Tuning a nanobody against an Asp23/Gls24 family protein

The starting design is a nanobody modelled with all three binding loops against its target, an Asp23/Gls24 family envelope stress response protein from a Thermoleophilaceae bacterium. All structures and changes in binding described here are predictions, not measurements.

Target sequence: MPPVGLRPGAVSPRAELGRVALEAAVGAEGVAAGNAGPAGQYVTDYGGVRLAGVVVAAQGVGRFSVDLFLTAELVPLGELGERLPAVVGDAVATAGLGDRLGSVSVSFLDVEHPLGWPS

Starting nanobody: QVQLQESGGGLVQPGGSLRLSCTASESLFNIFIMGWYRQISGKERELVARIGIVSGRIDYSDSVKGRFTITRDNTKNTVYLQMNSLKRGDTAVYYCNALRPEDGGSRNIWGQGTQVTVSS

This is the structural model for those sequences.
């Protein structure tokens, strides 16, 4: 069941999955942001909100692939990329969407230094 | 444009409780993650608690787990931090944080900070 009462109107399972996946990814240590790509092509529409850095596609039988396109911080990218699918899977399960999730892929399009804390 | 309005905080004795509130100027639907960080004097700002707005996933720092509880009220665009069993080591400025989508990625928005002082 999706989170209670946040939005007017229905949001498709595809859009909900993309939102949950991107939310989890950008919250993970070592990820700076979603990245829409140079032409703004890596996006998912979530009830009129443009979610940069996630593309969701049908994989059959009601399941969807999730492809994440991210800007990372200056951290070991191999380790981060290996960890993120599990982080996404956990968040998707917590949201009650586990049976909708197919494959998860992660691409790092850019790297920047970590955002500093305000002094 | 997006603003976070914090409230709560103050002076409390060890073992006491406080509840912090943070209200976003936009629907929580437009926010990925909200929560609190704190800055203990002389230290870097650290995570206290955060909640994924759509997923409902919650993370607590180990130092507050079991004592602090984060909740949200989506109808008021507000998150709350219930702080129980407060210790002198919890004395800090507590900052509300929201991570929201923005063109080309995401952006952190910070509140002004609220002093919490635990003193006998």
């Amino acid at each position: 069941m999706p989170p209670v009462g946040l939005r007017p109107g229905a949001v498709s399972p595809r859009a909900e999955l993309g939102r949950v996946a991107l939310e989890a990814a950008v919250g993970a240590e070592g990820v700076a942001a979603g990245n829409a790509g140079p032409a703004g092509q890596y996006v998912t529409d979530y009830g009129g909100v443009r979610l940069a850095g996630v593309v969701v596609a049908a994989q059959g039988v009601g399941r969807f692939s999730v492809d994440l396109f991210l800007t990372a911080e200056l951290v070991p990218l191999g380790e981060l990329g290996e960890r993120l699918p599990a982080v996404v899977g956990d968040a998707v399960a917590t949201a009650g969407l586990g049976d909708r999730l197919g494959s998860v892929s992660v691409s790092f399009l850019d790297v920047e230094h970590p955002l500093g804390w305000p002094s | 444009q997006v603003q976070l309005q914090e409230s709560g905080g103050g002076l409390v004795q060890p073992g006491g409780s406080l509840r912090l509130s943070c209200t976003a100027s936009e629907s929580l639907f437009n926010i990925f993650i909200m929560g609190w960080y704190r800055q203990i004097s002389g230290k870097e700002r650290e995570l206290v608690a955060r909640i994924g707005i759509v997923s409902g996933r919650i993370d607590y720092s180990d130092s507050v787990k079991g004592r602090f509880t984060i909740t949200r009220d989506n109808t008021k665009n507000t998150v709350y931090l219930q702080m129980n069993s407060l210790k002198r080591g919890d004395t800090a400025v507590y900052y509300c944080n929201a991570l929201r989508p923005e063109d080309g990625g995401s952006r952190n928005i910070w509140g002004q900070g609220t002093q919490v002082t635990v003193s006998s």

Numbering runs sequentially along each chain, not by an antibody scheme. The binder's CDR1 and CDR2 lie against the target helix bearing R19, L22, E23, V26 and G27. CDR3 reaches the neighbouring target strands, and the framework rests on target W117 and P118. Each candidate carries replacements in the binder and is compared with the template, the best design so far.

What happens with F32→L + S106→T? In CDR1, F32 lies against target R19, L22, E23, V26 and L51, while S106 in CDR3 only grazes V26 and the A32–G34 strand. The candidate scores above the starting design and becomes the template. L32 keeps R19, L22 and E23, and binder I33 now meets target V26. T106 rests on target A33 and hydrogen-bonds to the G34 backbone, while binder G104 gains a backbone bond with target A36. The smaller leucine may let the loops settle, and threonine suits an extended backbone, but their contributions cannot be separated.

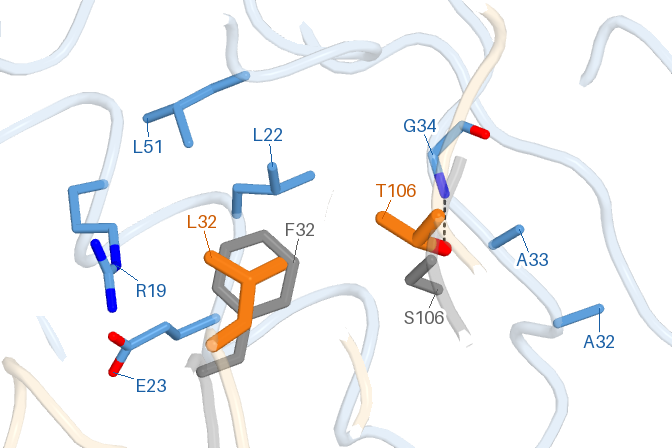
F32→L + S106→T near target L22, E23, A33 and G34, with old side chains gray, new ones orange and target residues blue. Only one of the repeated predictions is pictured each time, with dashes for its possible hydrogen bonds; the text counts only contacts that most of the models share.

How does V54→A + L99→T fare? V54 in CDR2 touches target R19 and Y46 and bonds to E23 through its backbone; L99 in CDR3 leans on target V26. Predicted affinity increases, and this candidate becomes the template. A54 keeps the E23 bond and sits against R19 and V20, while T99 hardly reaches V26 and binder L32 loses R19. The backbones of binder L28 and I53 gain hydrogen bonds to target R19 and E23, respectively. Trimming side chains perhaps lets the main chain approach the helix more favorably.

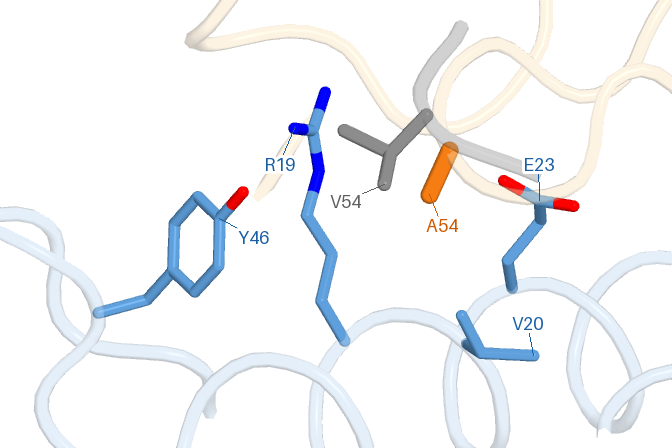
V54→A beside target R19, V20, E23 and Y46.

Is there room for L32→Y + G52→I? L32 rests on target L22 and E23, and G52 in CDR2 just brushes E23. The pair is predicted to be severely damaging, leaving the template unchanged. No reliable binding arrangement emerges, so there are no new contacts to read. Added bulk at either position could crowd the helix.

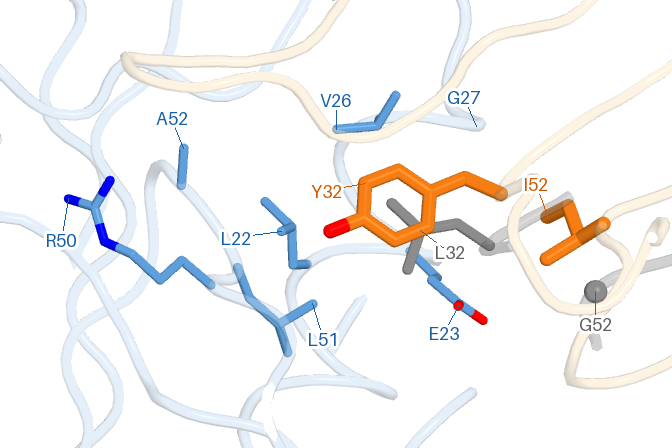
L32→Y + G52→I near target L22, E23, V26 and G27.

What about G52→P + R57→E, both in CDR2? G52 skims target E23, and R57 lies across A91 and T94 on a second target helix. The candidate scores far below the template and cannot be placed with confidence. Proline restricts the backbone where glycine leaves it free, and glutamate might be repelled by target D90; either could be responsible.

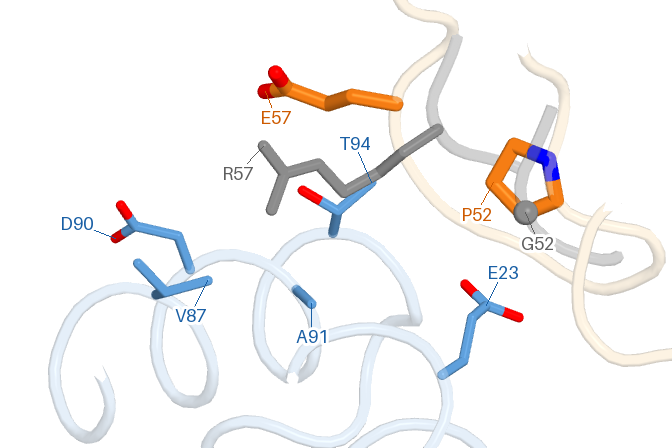
G52→P + R57→E laid onto the template's pose, near target E23, D90, A91 and T94.

What does S55→M + R57→K do? S55 hydrogen-bonds to target E23 through both backbone and hydroxyl, while R57 contacts target A91 and T94. Predicted affinity decreases sharply. M55 touches V20, E23 and A91 and keeps the backbone bond, but has no hydroxyl to offer; K57 finds no lasting partner. Binder L28 and I53 lose their bonds to the helix. Gains elsewhere, including a bond from binder R45 to target G116, apparently do not compensate.

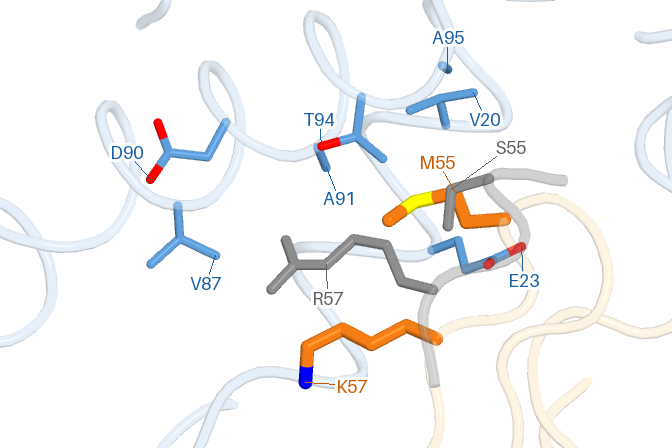
S55→M + R57→K near target V20, E23, A91 and T94.

Can the template take G52→K + T106→V? G52 sits at the edge of target E23, and T106 bonds to the target's G34 backbone. This candidate underperforms badly in silico, with no dependable docking. Lysine could in principle pair with E23, but may not fit. Valine mimics threonine's shape without the hydroxyl that can bond to a strand.

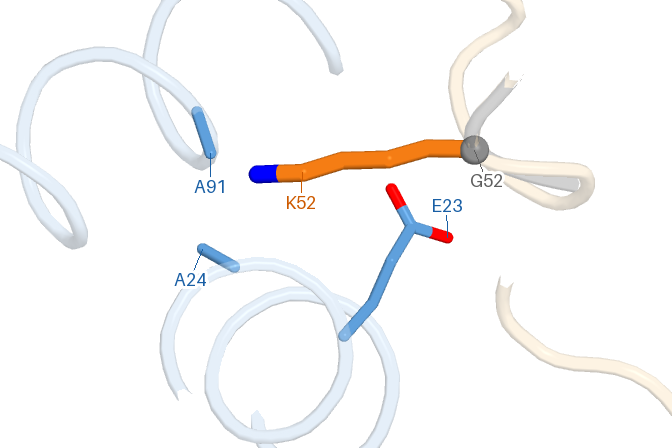
G52→K laid onto the template's pose, near target E23, A24 and A91.

How does CDR1 respond to F29→Y + L32→W? F29 nestles among target P8, Y46, G47 and V49, its backbone bonded to R19; L32 contacts target L22 and E23. The replacements are predicted to impair binding greatly. Y29 shifts to L6 and R7, without the R19 bond, while W32 spreads over R19, L22, E23 and L51. Binder L28 loses R19, and binder P101 loses target V49 and L51, although R57 gains a salt bridge to target D90. The larger rings may push neighbouring residues out of place.

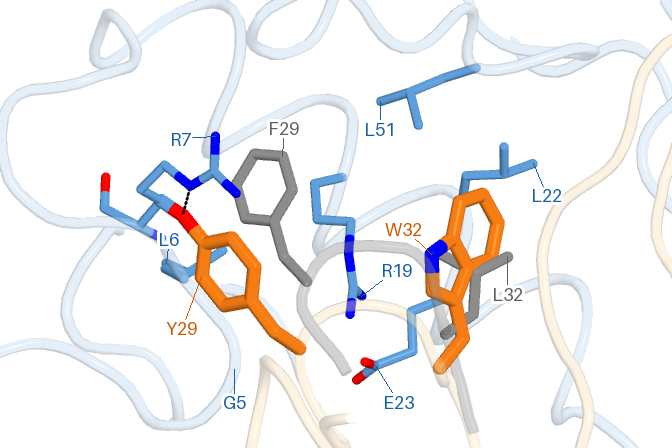
F29→Y + L32→W near target L6, R7, R19, L22 and L51.

And F29→W + R50→I? F29 occupies the target patch around Y46, while the binder's R50 in CDR2 touches target G27 and bonds to its backbone. The pair is predicted to be tolerated, scoring about level, and the template stays. W29 moves to target P3 and V4 but retains the backbone bond to R19; I50 scarcely meets G27. Binder L28 loses its R19 bond, whereas R57 pairs with target D90 and T99 contacts target V26. Gains may offset losses, and neither original side chain appears indispensable.

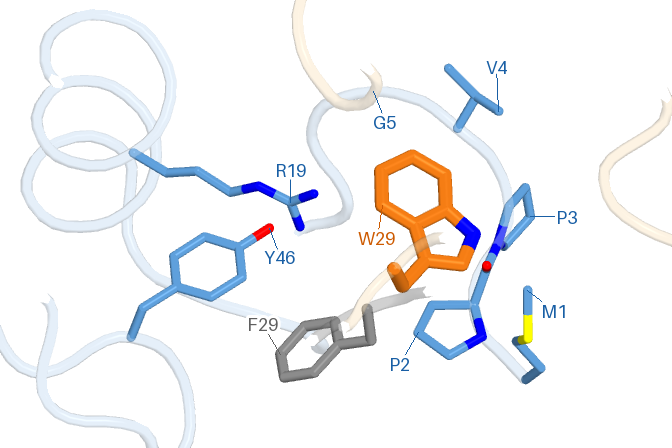
F29→W near target P3, V4, R19 and Y46.

What if T99→L + T106→S restores the original CDR3? T99 only grazes target V26, and T106 bonds to target G34. The candidate scores far below the template. L99 regains its contact with V26, but S106 merely brushes A33 and G34, without the hydrogen bond. At least one threonine therefore matters in the prediction. The lost bond points toward T106, whose methyl group may orient its hydroxyl, though this pair cannot prove it.

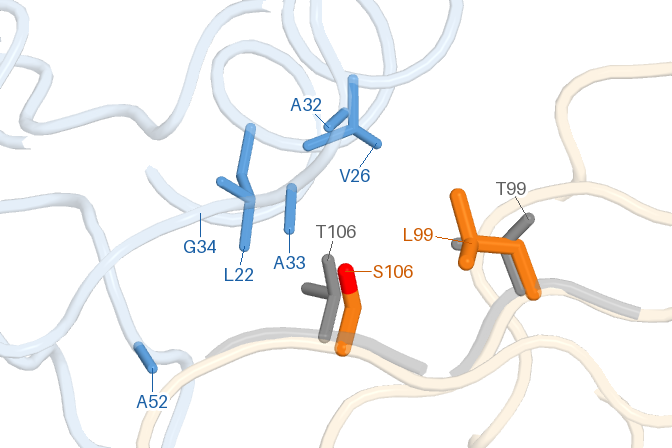
T99→L + T106→S near target V26, A33 and G34.

What comes of A54→W + G104→Y? A54 sits against target R19 and V20 with a backbone bond to E23, and G104 in CDR3 pairs its backbone with target A36. Predicted affinity decreases. Both bonds survive, W54 reaches P2, P3, R19 and Y46, and Y104 touches G40. Binder D103 gains a bond to target R50, but binder L28 loses its bond to R19. Extra surface contact may be worth less than a close seat on the helix.

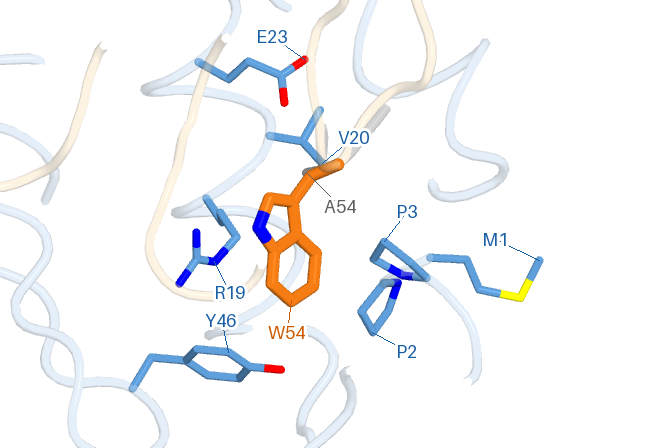
A54→W near target P2, P3, R19 and Y46.

Would L32→K + G104→S suit this surface? L32 lies on target L22 and E23, while G104 holds target A36 through its backbone. The combination is predicted to be highly damaging, and its placement is uncertain. Lysine would bring charge next to nonpolar L22 and close to positive R19, and serine may constrain the CDR3 turn.

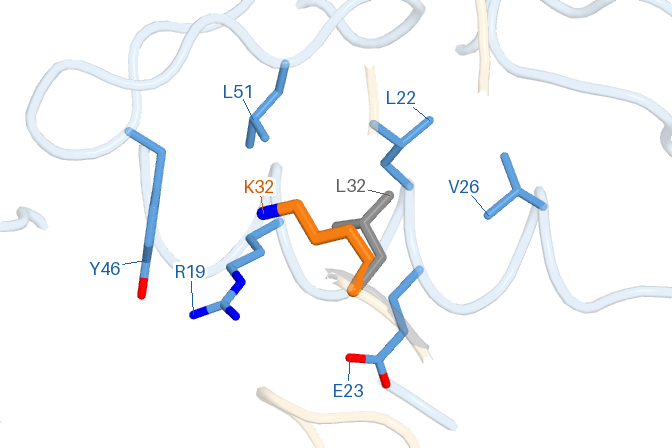
L32→K laid onto the template's pose, near target R19, L22, E23 and V26.

Where does F29→I + G52→K lead? F29 contacts target P8, Y46, G47 and V49 and bonds to R19; G52 is barely in reach of target E23. The candidate falls far below the template in silico, without a trustworthy complex. Since position 29 has accepted another side chain and every replacement of G52 so far has accompanied this result, lysine is the stronger suspect.

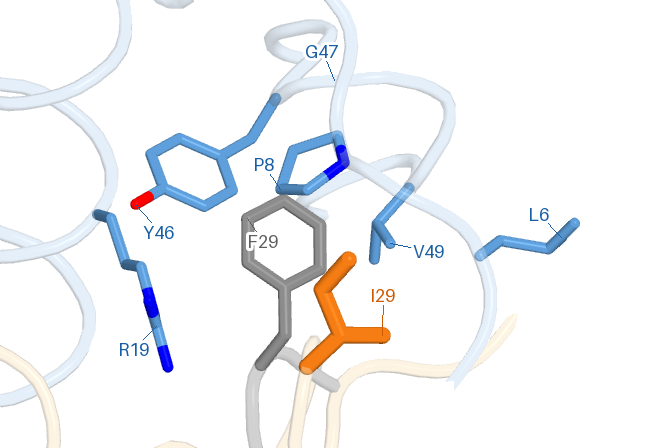
F29→I laid onto the template's pose, near target P8, Y46, G47 and V49.

How does CDR3 handle G104→K + T106→I? The old residues hydrogen-bond to the backbone of target A36 and G34, respectively. Predicted affinity drops steeply. Neither new residue keeps a consistent contact with the target. Isoleucine has no hydroxyl and lysine lacks glycine's flexibility, so the loop plausibly loses its fit along the strand.

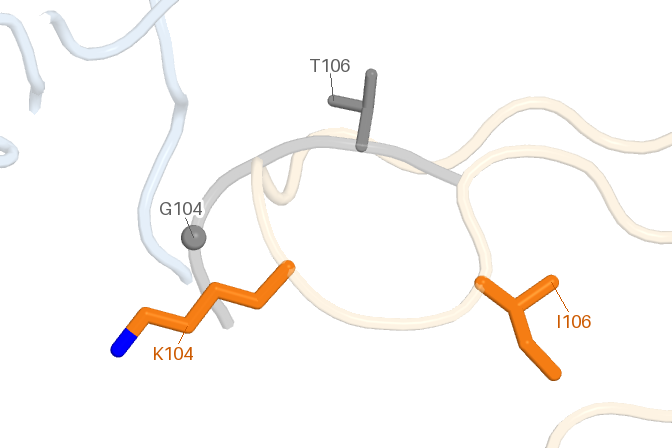
G104→K + T106→I with the template laid onto the new pose, and no target residue close enough to draw.

What is the effect of I33→H + N108→W? I33 in CDR1 rests on target V26, and N108 in CDR3 lightly touches target A32 and L115. Predicted binding is essentially unchanged, so the template is kept. H33 contacts E23 and bonds to its backbone, while W108 bonds to the A32 backbone and leans on L115. Binder D103 gains a salt bridge with target R50, and T106 touches target A33. The contacts do not explain why these additions bring no clear gain.

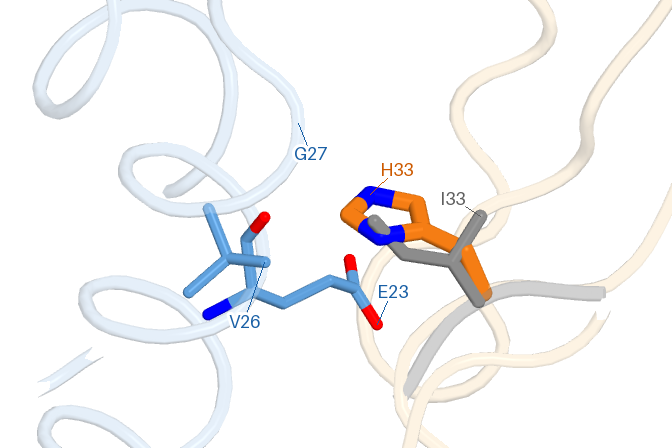
I33→H near target E23, V26 and G27.

What follows from I31→Q + T106→D? The backbone of I31 in CDR1 bonds to target R19, and T106 bonds to target G34. The candidate scores far lower than the template, and no convincing pose is found. Aspartate cannot ordinarily donate a hydrogen bond as threonine does. Glutamine could keep a backbone bond, but losing isoleucine might unsettle the loop itself.

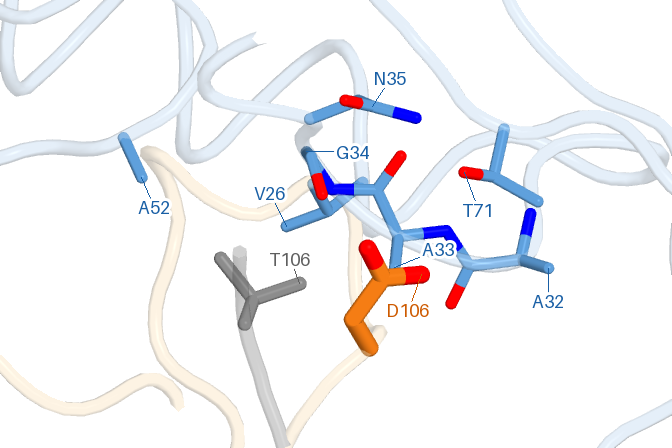
T106→D laid onto the template's pose, near target A33, G34 and N35.

How about I53→L + S55→H in CDR2? Both old residues bond to target E23 through their backbones, and S55 adds its hydroxyl. The pair is predicted to impair binding. L53 preserves its bond, but H55 rests on V20 and A95 and gives up both links to E23. Binder T106 gains a backbone bond with target G34. The likeliest cost is the weakened network around the glutamate.

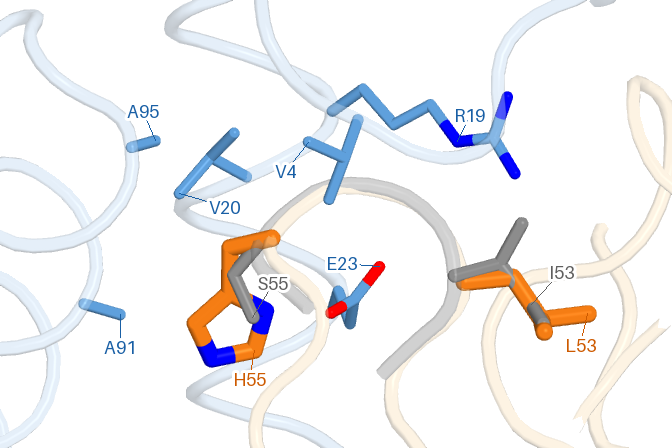
I53→L + S55→H near target V20, E23 and A95.

Does I31→E + G105→I fit? I31 offers its backbone to target R19, while G105 in CDR3 skims target G34, N35 and A52. The candidate underperforms heavily in silico and has no well-defined position on the target. Glutamate might seem a partner for R19, but the existing bond uses the main chain, and a branched residue at 105 could obstruct the approach to the strand.

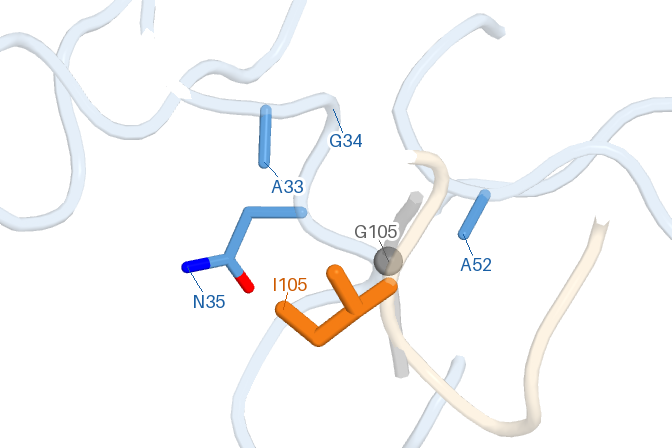
G105→I laid onto the template's pose, near target G34, N35 and A52.

What do two histidines, L32→H + R50→H, bring? L32 contacts target L22 and E23, and the binder's R50 bonds to the target's G27 backbone. Predicted affinity decreases greatly, with no credible complex to inspect. Isoleucine was tolerated at binder position 50, so suspicion leans toward a polar ring beside target L22, although either histidine could contribute.

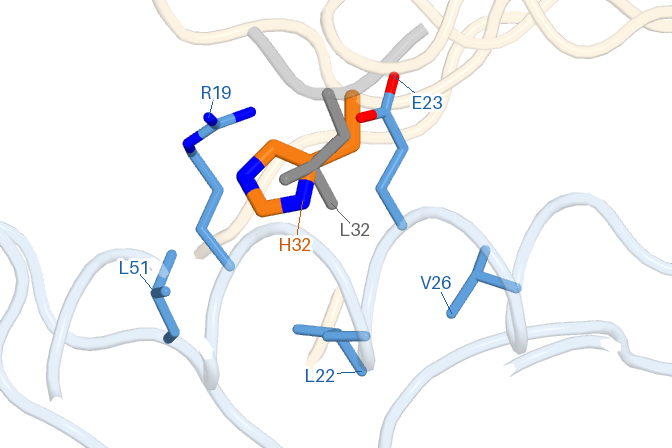
L32→H laid onto the template's pose, near target R19, L22, E23 and V26.

What happens with F29→E + N108→E? F29 lies among target P8, Y46, G47 and V49 and bonds to R19, while N108 brushes target A32 and L115. The candidate scores about the same as the template, which is retained. E29 keeps only the backbone bond to R19, E108 has no persistent contact, and binder L28 loses its R19 bond. The ring at 29 thus seems less important than its many neighbours suggest.

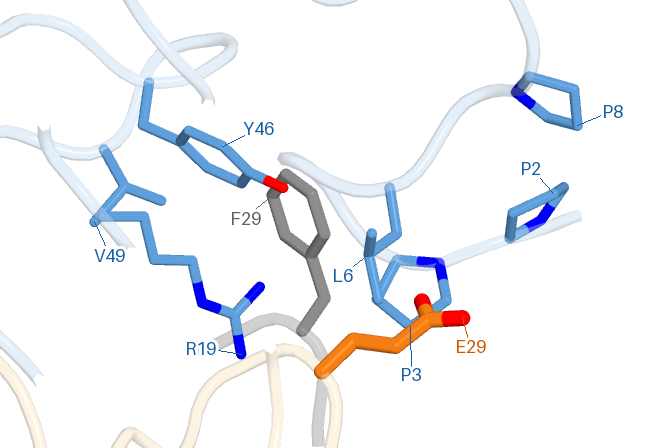
F29→E near target P8, R19, Y46 and V49.

The best design overall carries F32→L + S106→T + V54→A + L99→T. It scores far above the starting design, with a confidently predicted interface.

Final nanobody: QVQLQESGGGLVQPGGSLRLSCTASESLFNILIMGWYRQISGKERELVARIGIASGRIDYSDSVKGRFTITRDNTKNTVYLQMNSLKRGDTAVYYCNATRPEDGGTRNIWGQGTQVTVSS

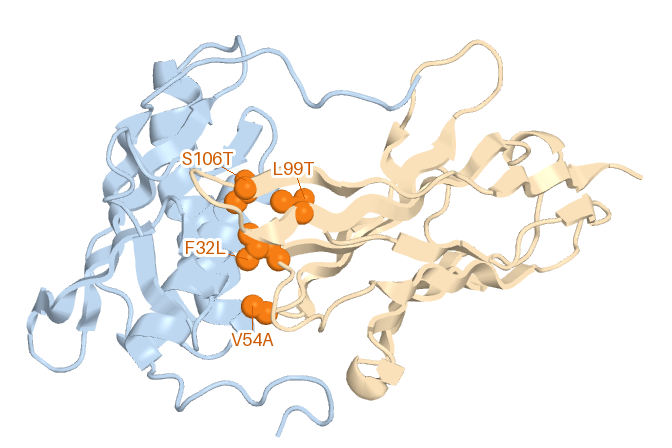
The final complex, with the target pale blue, the binder pale orange and side chains that differ from the start as orange spheres.

The predictions favor a binder that brings its backbone close to the target's R19–G27 helix. The main chain of binder residues 28, 29 and 31 bonds to target R19, and that of 53, 54 and 55 to target E23. Compact side chains go with this fit: leucine at 32 against target L22, glycine at 52, alanine at 54, and serine at 55 with its hydroxyl on E23. The other favored anchor is CDR3 along target G34–A36, with glycines at 104 and 105 and threonine at 106, accompanied by threonine at 99. Binder R57 is best kept against target A91 and T94, while positions 29, 33, 50 and 108 appear more permissive.

The predictions argue against filling in the glycines, putting rings or charge at 32, enlarging 54 or 55, and giving up T106. Because replacements came in pairs, these preferences are inferred from patterns. Throughout, preserving the fit to the helix and strand is favored over simply adding contacts.